# A nanobody against a SURP motif domain-containing protein

The starting design is a nanobody that rests its three CDR loops against the helices of a SURP motif domain-containing protein.

Target sequence: MPSIDVIQTPIEDGKLTTEEVPTTKPSIGIIYPPPEVRNIVDKTASFVARNGPEFENRIRQNEVNNPKFNFLQPTDAYHGYYQHKVEEFKQGRGTL

Starting nanobody: QVQLQESGGGLVQAGGSLRLSCAASAALSSVNAMGWYRQAPGKERAAAAAADGGIGTNAADSVKGRFTISRDNAKNTVYLQMNSLKPEDTAVYYCAATDVRGLFETYWGQGTQVTVSS

Here is the predicted structure of the unmutated complex.
């Protein structure tokens, strides 16, 4: 169960987790996709961050029957991860 | 493979107009982003206009109101109507297309020179 505050495995080294960085990132509840799914999610998020939500809606509508884009639907398990990545790219902190 | 074929560049007097065309020579999915970029000597390539969501940043303020993009979906072609041209618009103009289903692979044309004389 990947319940990670920064889309990584939850590592709390021995409780002594000094006040590292207060997370400004999504926390528990983001389901981290496997690498092959992550590739298309991240690329889509980067594109949407640069081009705006109108294009996101166009992709969602036209690819509604394409499983590779299921993460654009709010009910998909990876939708939260996708939204997080869009925000990261908008702020210049994302990497492909 | 997708090839982009640009046309319509050339020499024009300041104040004049040109219309650039860019057609994809092979089928792209109906979900693609096509747009226009330009690169002046010594500068980085920058968006000149974008269709259907564009590729990269929005067009610079310097072209607002003068450049208009349009698209003919039946021909999978985009146009750049450039009016009130100024010497500063002199650049190589590139068409670009991003194929969403191709994992956002981006294709570029070879560019067409637009030269605006005083």
């Amino acid at each position: 169960m990947p319940s990670i505050d920064v889309i990584q495995t939850p590592i709390e080294d021995g409780k002594l987790t000094t006040e590292e960085v207060p997370t400004t990132k999504p926390s528990i509840g983001i389901i981290y996709p496997p690498p092959e799914v992550r590739n298309i999610v991240d690329k889509t998020a980067s594109f949407v961050a640069r081009n705006g939500p109108e294009f996101e809606n166009r992709i969602r509508q036209n690819e509604v029957n394409n499983p590779k884009f299921n993460f654009l639907q709010p009910t998909d398990a990876y939708h939260g991860y996708y939204q997080h990545k869009v925000e990261e790219f908008k702020q210049g902190r994302g990497t492909l | 493979q997708v090839q982009l074929q640009e046309s319509g560049g050339g020499l024009v007097q300041a104040g004049g107009s040109l219309r650039l065309s860019c057609a994809a020579s092979a089928a792209l999915s109906s979900v693609n982003a096509m747009g226009w970029y330009r690169q002046a000597p010594g500068k980085e390539r920058a968006a000149a206009a974008a269709a259907d969501g564009g590729i990269g940043t929005n067009a610079a303020d310097s072209v607002k109101g003068r450049f208009t993009i349009s698209r003919d979906n039946a021909k999978n072609t985009v146009y750049l109507q450039m009016n009130s041209l100024k010497p500063e618009d002199t650049a190589v103009y590139y068409c670009a297309a991003t194929d969403v289903r191709g994992l956002f692979e981006t294709y570029w044309g070879q560019g067409t020179q637009v030269t605006v004389s005083s």

Numbering runs sequentially along each chain, without an antibody scheme. In CDR3, Thr98, Val100, Leu103 and Phe104 cover a largely hydrophobic target surface, while Arg101 pairs with target Glu63. In CDR1, Ala33 lies against target Phe47 and Phe55, and in CDR2, Asp52 pairs with target Arg58.

All structures and outcomes here are computed predictions, not measurements. Each variant is compared with the parent sequence, the best design up to that point.

## The CDR loops over the target's helices

Binder Gly54 grazes target Phe47 and Asn51, while binder Phe104 packs against Lys43, Thr44, Phe47 and Phe69. Does the G54D/F104L variant gain or lose affinity?

Prediction: It loses a great deal, and no reliable pose emerges. Losing the ring could leave a gap, but this pair cannot separate the two substitutions.

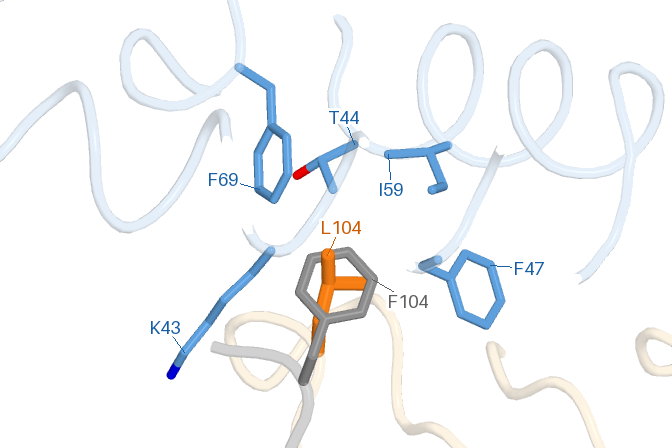
F104L near target Lys43, Thr44, Phe47 and Phe69, with the old side chain gray, the new one orange and target residues blue. Throughout, dashed lines are the polar contacts of just the one model drawn; a bond that most other predictions lack is treated as absent in the text.

Binder Val31 touches target Asn62, and binder Thr98 touches Phe47. Would V31L with T98H disrupt binding?

Prediction: Yes, binding weakens. His98 still meets target Phe47, but Leu31 finds no stable partner. The pose shifts, adding contacts from binder Tyr37 to Asn51 and Leu103 to Lys43, which apparently do not compensate.

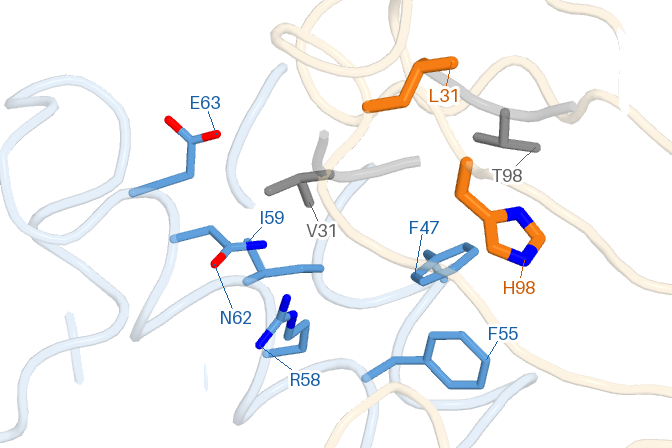
V31L and T98H near target Phe47, Arg58 and Asn62.

Binder Val100 sits against target Phe55, Ile59 and Phe69. Would the V100Y variant outcompete the parent sequence?

Prediction: No, it would plausibly lose. Tyr100 hydrogen-bonds to target Asn62 and Glu63 but leaves Phe55, and the binder's Asp52 salt bridge and Arg101 packing disappear. The larger ring probably pushes the nanobody out of position.

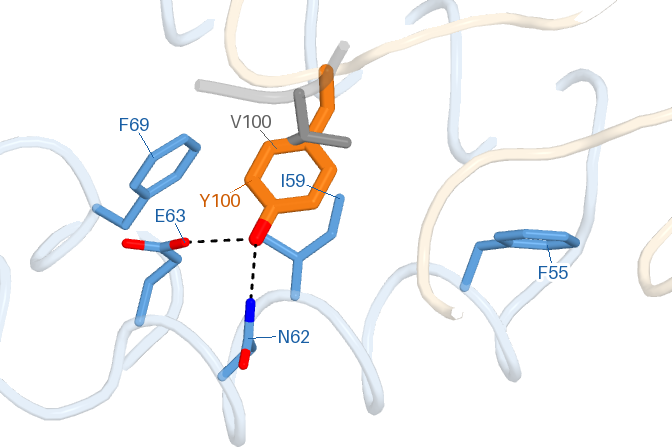
V100Y among target Phe55, Ile59, Asn62, Glu63 and Phe69.

Binder Asp52 forms a salt bridge with target Arg58, and Val100 occupies its hydrophobic site. Is D52Y with V100K tighter, looser or the same?

Prediction: Much looser, with no dependable pose. Burying lysine's charge could be costly, as could replacing the acid with a bulky ring.

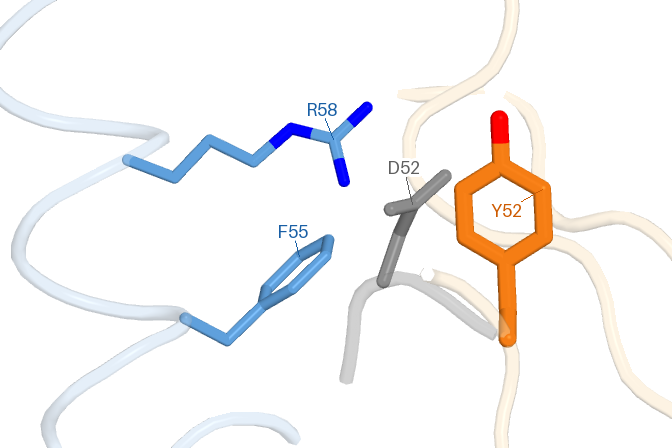
D52Y, laid onto the parent's pose, near target Phe55 and Arg58.

## Around target Phe47 and Phe55

Binder Ala33 touches target Phe47 and Phe55, and Gly54 only brushes the surface. Does A33W with G54R gain or lose affinity?

Prediction: Neither; affinity is conserved. In a shifted pose, Trp33 adds contact with target Asn51, and Arg54 forms a salt bridge with target Glu54. Additional contacts need not bring a net gain.

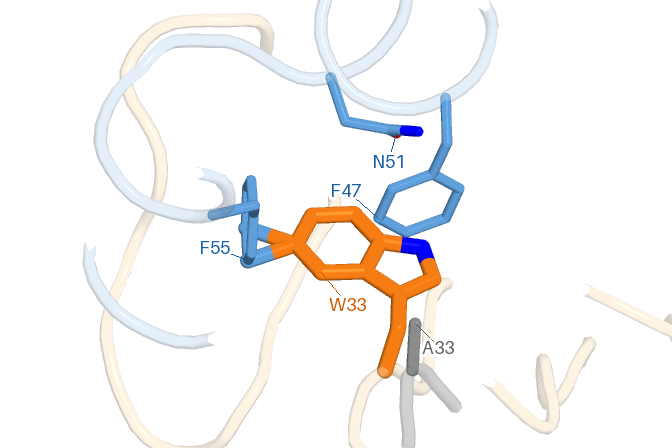
A33W beside target Phe47, Asn51 and Phe55.

Binder Phe104 lies against target Lys43, Thr44, Phe47 and Phe69. Would F104Y disrupt binding?

Prediction: No, binding looks undisturbed. Tyr104 gives up target Phe69 but keeps the other contacts and hydrogen-bonds to Thr44, seemingly an even trade.

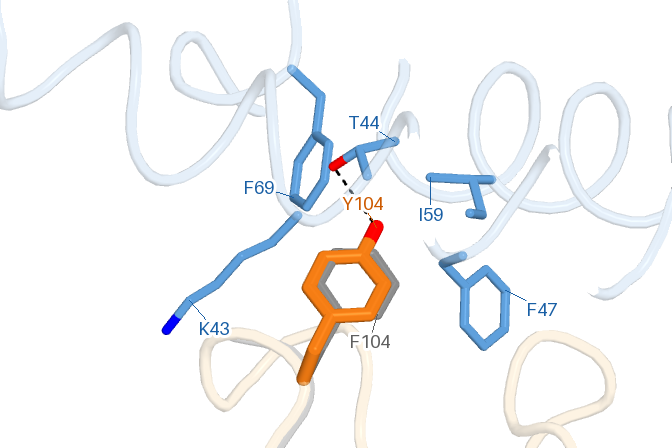
F104Y among target Lys43, Thr44, Phe47 and Phe69.

Binder Leu103 rests on target Ile40. Would the L103I variant outcompete the parent sequence?

Prediction: Plausibly not; they look evenly matched. Ile103 keeps the contact, suggesting that either branched shape serves.

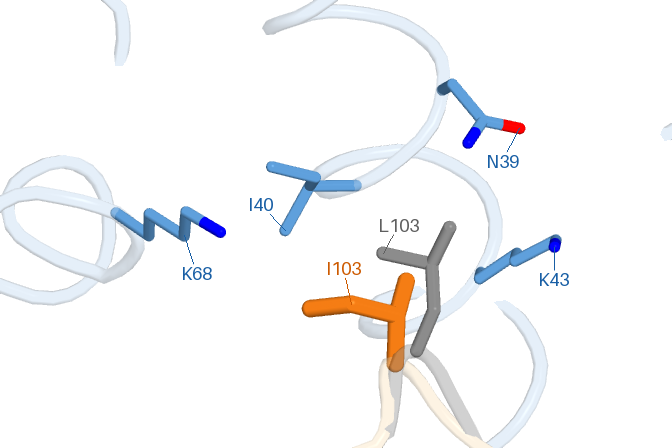
L103I near target Asn39, Ile40 and Lys43.

Binder Asn32 skims target Phe55 and Arg58. What is the verdict on N32V: tighter, looser or the same?

Prediction: About the same. Val32 packs against target Phe47, Phe55, Arg58 and Ile59, with a backbone hydrogen bond to Arg58. The pose moves, bringing binder Val100 onto Glu63 and taking Val31 off Asn62, so gains and losses may cancel.

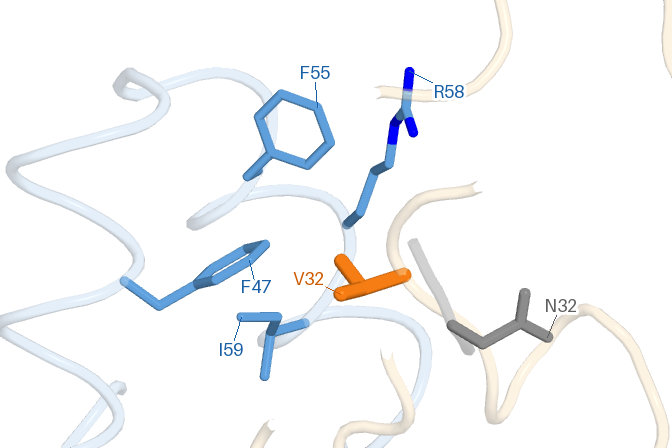
N32V beside target Phe47, Phe55, Arg58 and Ile59.

Binder Asp52 pairs with target Arg58, and binder Gly53 grazes Asn51 and Phe55. Does D52P with G53I gain or lose affinity?

Prediction: Neither. The pose changes, and neither new residue keeps a lasting target contact. The salt bridge appears dispensable here, though the contacts do not show what replaces it.

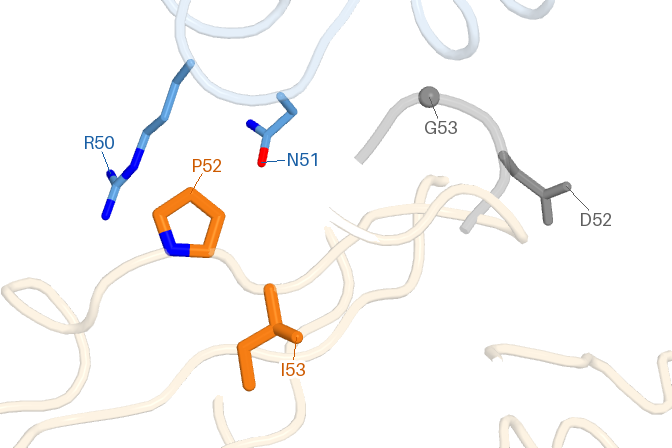
D52P and G53I near target Arg50 and Asn51, with the old binder laid onto the new pose.

## CDR3 and neighbouring CDR1

Binder Phe104 spans target Lys43, Thr44, Phe47 and Phe69. Would F104L on its own disrupt binding?

Prediction: Yes, severely, leaving no credible pose. This substitution is enough to account for the G54D/F104L result. Since tyrosine is tolerated, the site probably needs a flat ring as well as hydrophobicity.

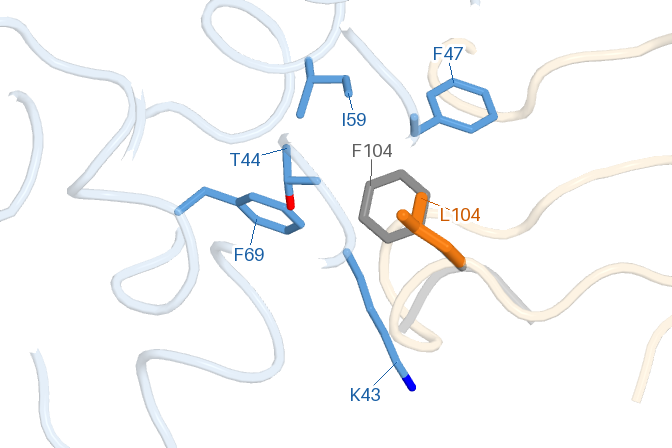
F104L, laid onto the parent's pose, near target Lys43, Thr44, Phe47 and Phe69.

Binder Arg101 packs against target Glu63 and pairs with its charge. Would the R101Y variant outcompete the parent sequence?

Prediction: No, it would plausibly lose by a wide margin, and its placement is uncertain. Tyrosine cannot form the salt bridge, which may help anchor CDR3.

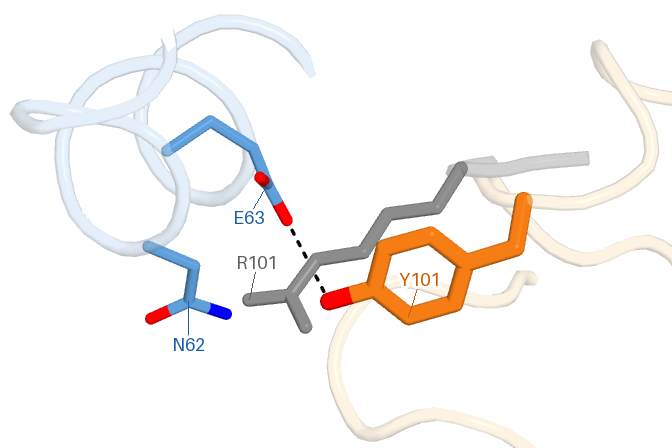
R101Y near target Asn62 and Glu63.

Binder Ala33 and Phe104 both touch target Phe47, along with Phe55 and Phe69 respectively. Is A33Y with F104W tighter, looser or the same?

Prediction: Far looser, without a convincing pose. Enlarging both may crowd target Phe47, but neither substitution can be blamed individually.

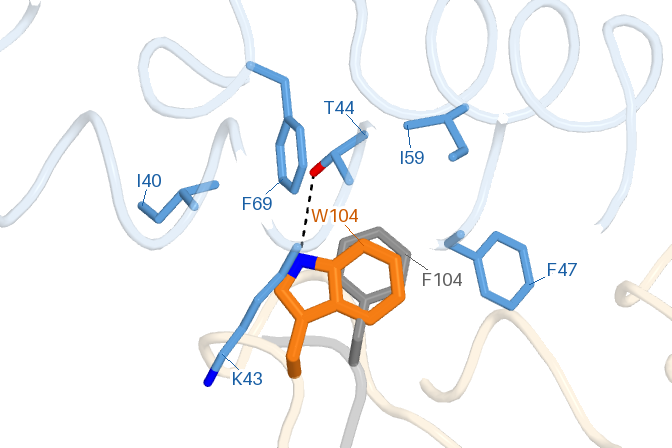
F104W near target Ile40, Lys43, Thr44, Phe47 and Phe69.

Binder Ala33 offers only a methyl group to target Phe47 and Phe55. Does the A33I variant gain or lose affinity?

Prediction: It gains affinity and becomes the parent sequence. Ile33 packs against target Phe55, Arg58 and Ile59, probably filling hydrophobic space that alanine leaves open. As the pose shifts, binder Tyr37 packs against and hydrogen-bonds to Asn51, Leu103 reaches Lys43, and Val31 slips from Asn62.

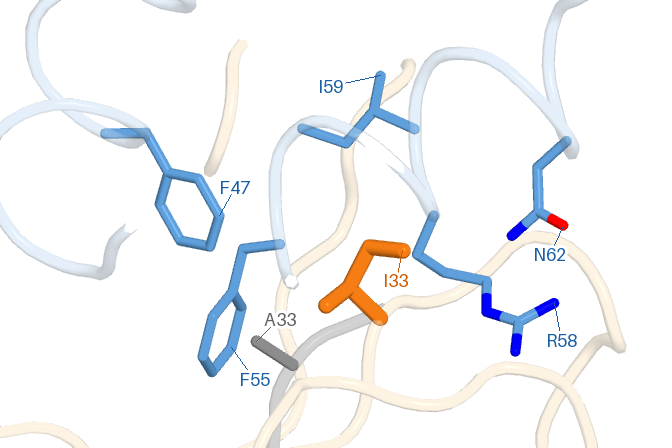
A33I among target Phe47, Phe55, Arg58 and Ile59.

In the A33I parent, binder Arg101 still pairs with target Glu63. Would R101W disrupt binding?

Prediction: Yes, binding weakens. Trp101 packs against and hydrogen-bonds to Glu63, while binder Phe104 loses the contact with target Ile40 that it has in this parent. As with tyrosine, a neutral ring seems a poor replacement for the charge.

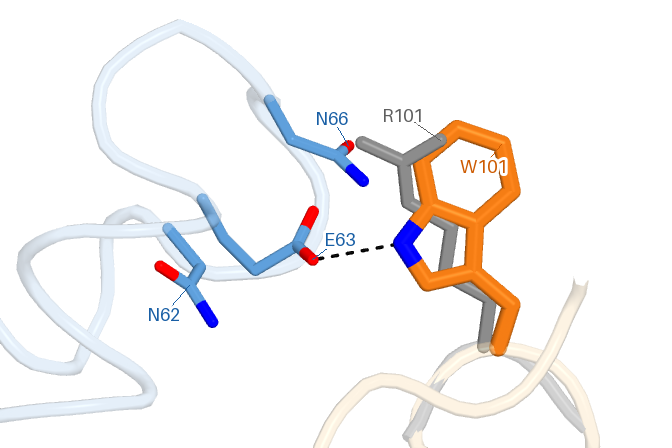
R101W near target Asn62, Glu63 and Asn66.

Binder Thr98 leans on target Phe47. Would the T98V variant outcompete the parent sequence?

Prediction: No, it would plausibly lose. Val98 keeps that contact, but binder Ile33, Tyr37 and Phe104 lose packing with target Arg58, Asn51 and Ile40, respectively. The two side chains are similar in shape, so threonine's hydroxyl may help position the loop.

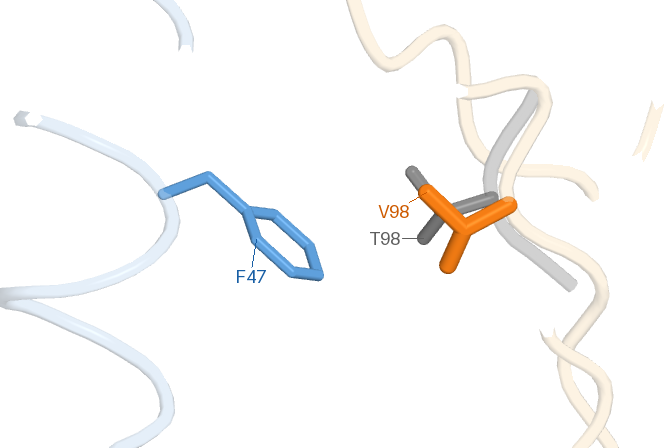
T98V beside target Phe47.

## CDR2 and the other loops

Binder Gly53 has no consistent target contact in this parent. What is the verdict on G53E: tighter, looser or the same?

Prediction: Looser. Glu53 only brushes target Asn62. Binder Ile55 and Asn58 gain contacts, but Ile33 comes off target Arg58 and Tyr37 loses packing with Asn51, apparently an unfavorable exchange.

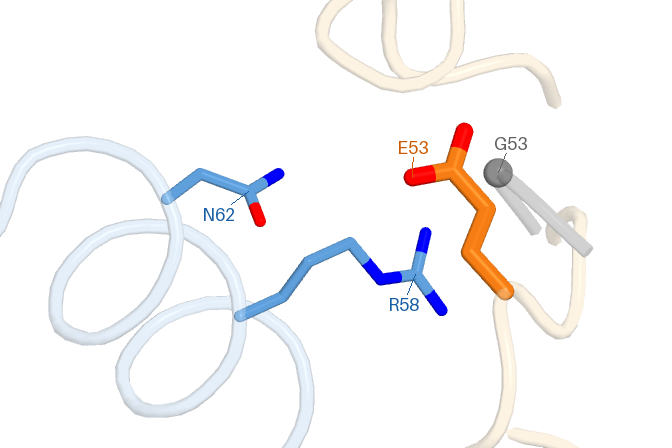
G53E near target Arg58 and Asn62, with the old binder laid onto the new pose.

Binder Phe104 now touches target Ile40, Lys43, Thr44, Phe47, Ile59 and Phe69. Does the F104I variant gain or lose affinity?

Prediction: It loses heavily, and no trustworthy pose remains. Like leucine, isoleucine probably cannot cover the surface that the ring does.

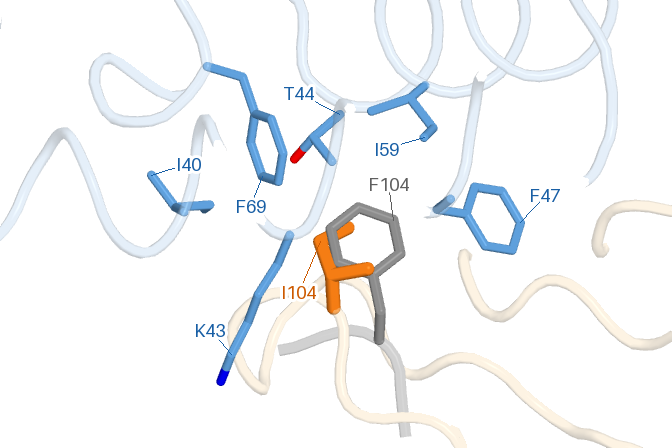
F104I among target Ile40, Lys43, Thr44, Phe47, Ile59 and Phe69.

Binder Val31 grazes target Asn62 and Glu63, while binder Asn58 has no stable partner. Would V31S with N58S disrupt binding?

Prediction: No, the pair enhances binding, and both are kept. Ser31 remains peripheral, while Ser58 packs against target Glu54 and Arg58 and hydrogen-bonds to the arginine. Binder Asp52 and the Gly53 backbone also engage target Asn62. Small polar side chains may let the loops settle closer, though neither substitution is tested alone.

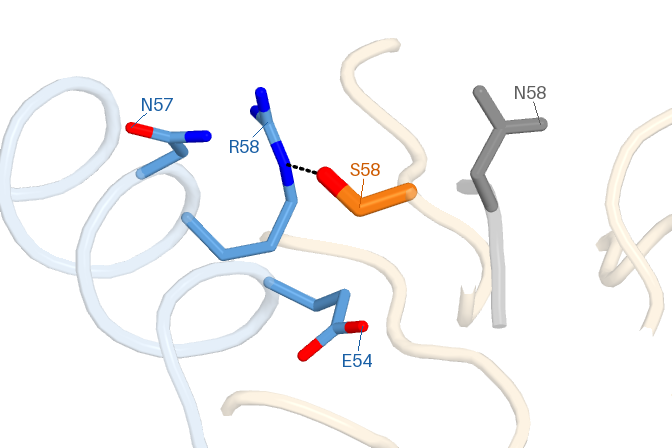
N58S near target Glu54, Asn57 and Arg58.

## The whole interface

The best design carries V31S, A33I and N58S. It is predicted to bind far better than the starting nanobody, with a confidently modelled interface.

Final nanobody: QVQLQESGGGLVQAGGSLRLSCAASAALSSSNIMGWYRQAPGKERAAAAAADGGIGTSAADSVKGRFTISRDNAKNTVYLQMNSLKPEDTAVYYCAATDVRGLFETYWGQGTQVTVSS

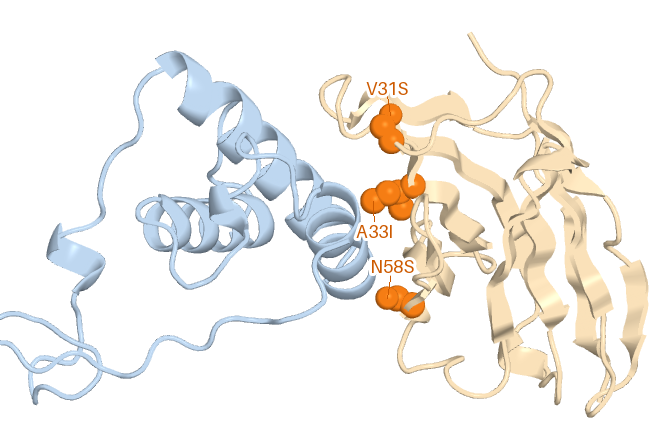
The final complex, with the target pale blue, the binder pale orange and side chains that differ from the start as orange spheres.

What does this target want from a binder? The predictions favor close hydrophobic coverage of target Phe47, Phe55, Ile59 and Phe69. On the binder, that means phenylalanine or tyrosine at 104, compact valine at 100, isoleucine at 33 and threonine at 98, with leucine or isoleucine at 103 against target Ile40.

Around that core, they favor binder Arg101 opposite target Glu63, and serines at 31 and 58 taken together. Framework Tyr37 hydrogen-bonds to target Asn51, and binder Asp52 pairs with target Arg58, although one variant gives up that pairing without a predicted cost.

The predictions argue against leucine or isoleucine at binder position 104, aromatic rings at 101, tyrosine at 100, valine at 98 and glutamate at 53. A new contact is worth judging by what it displaces elsewhere.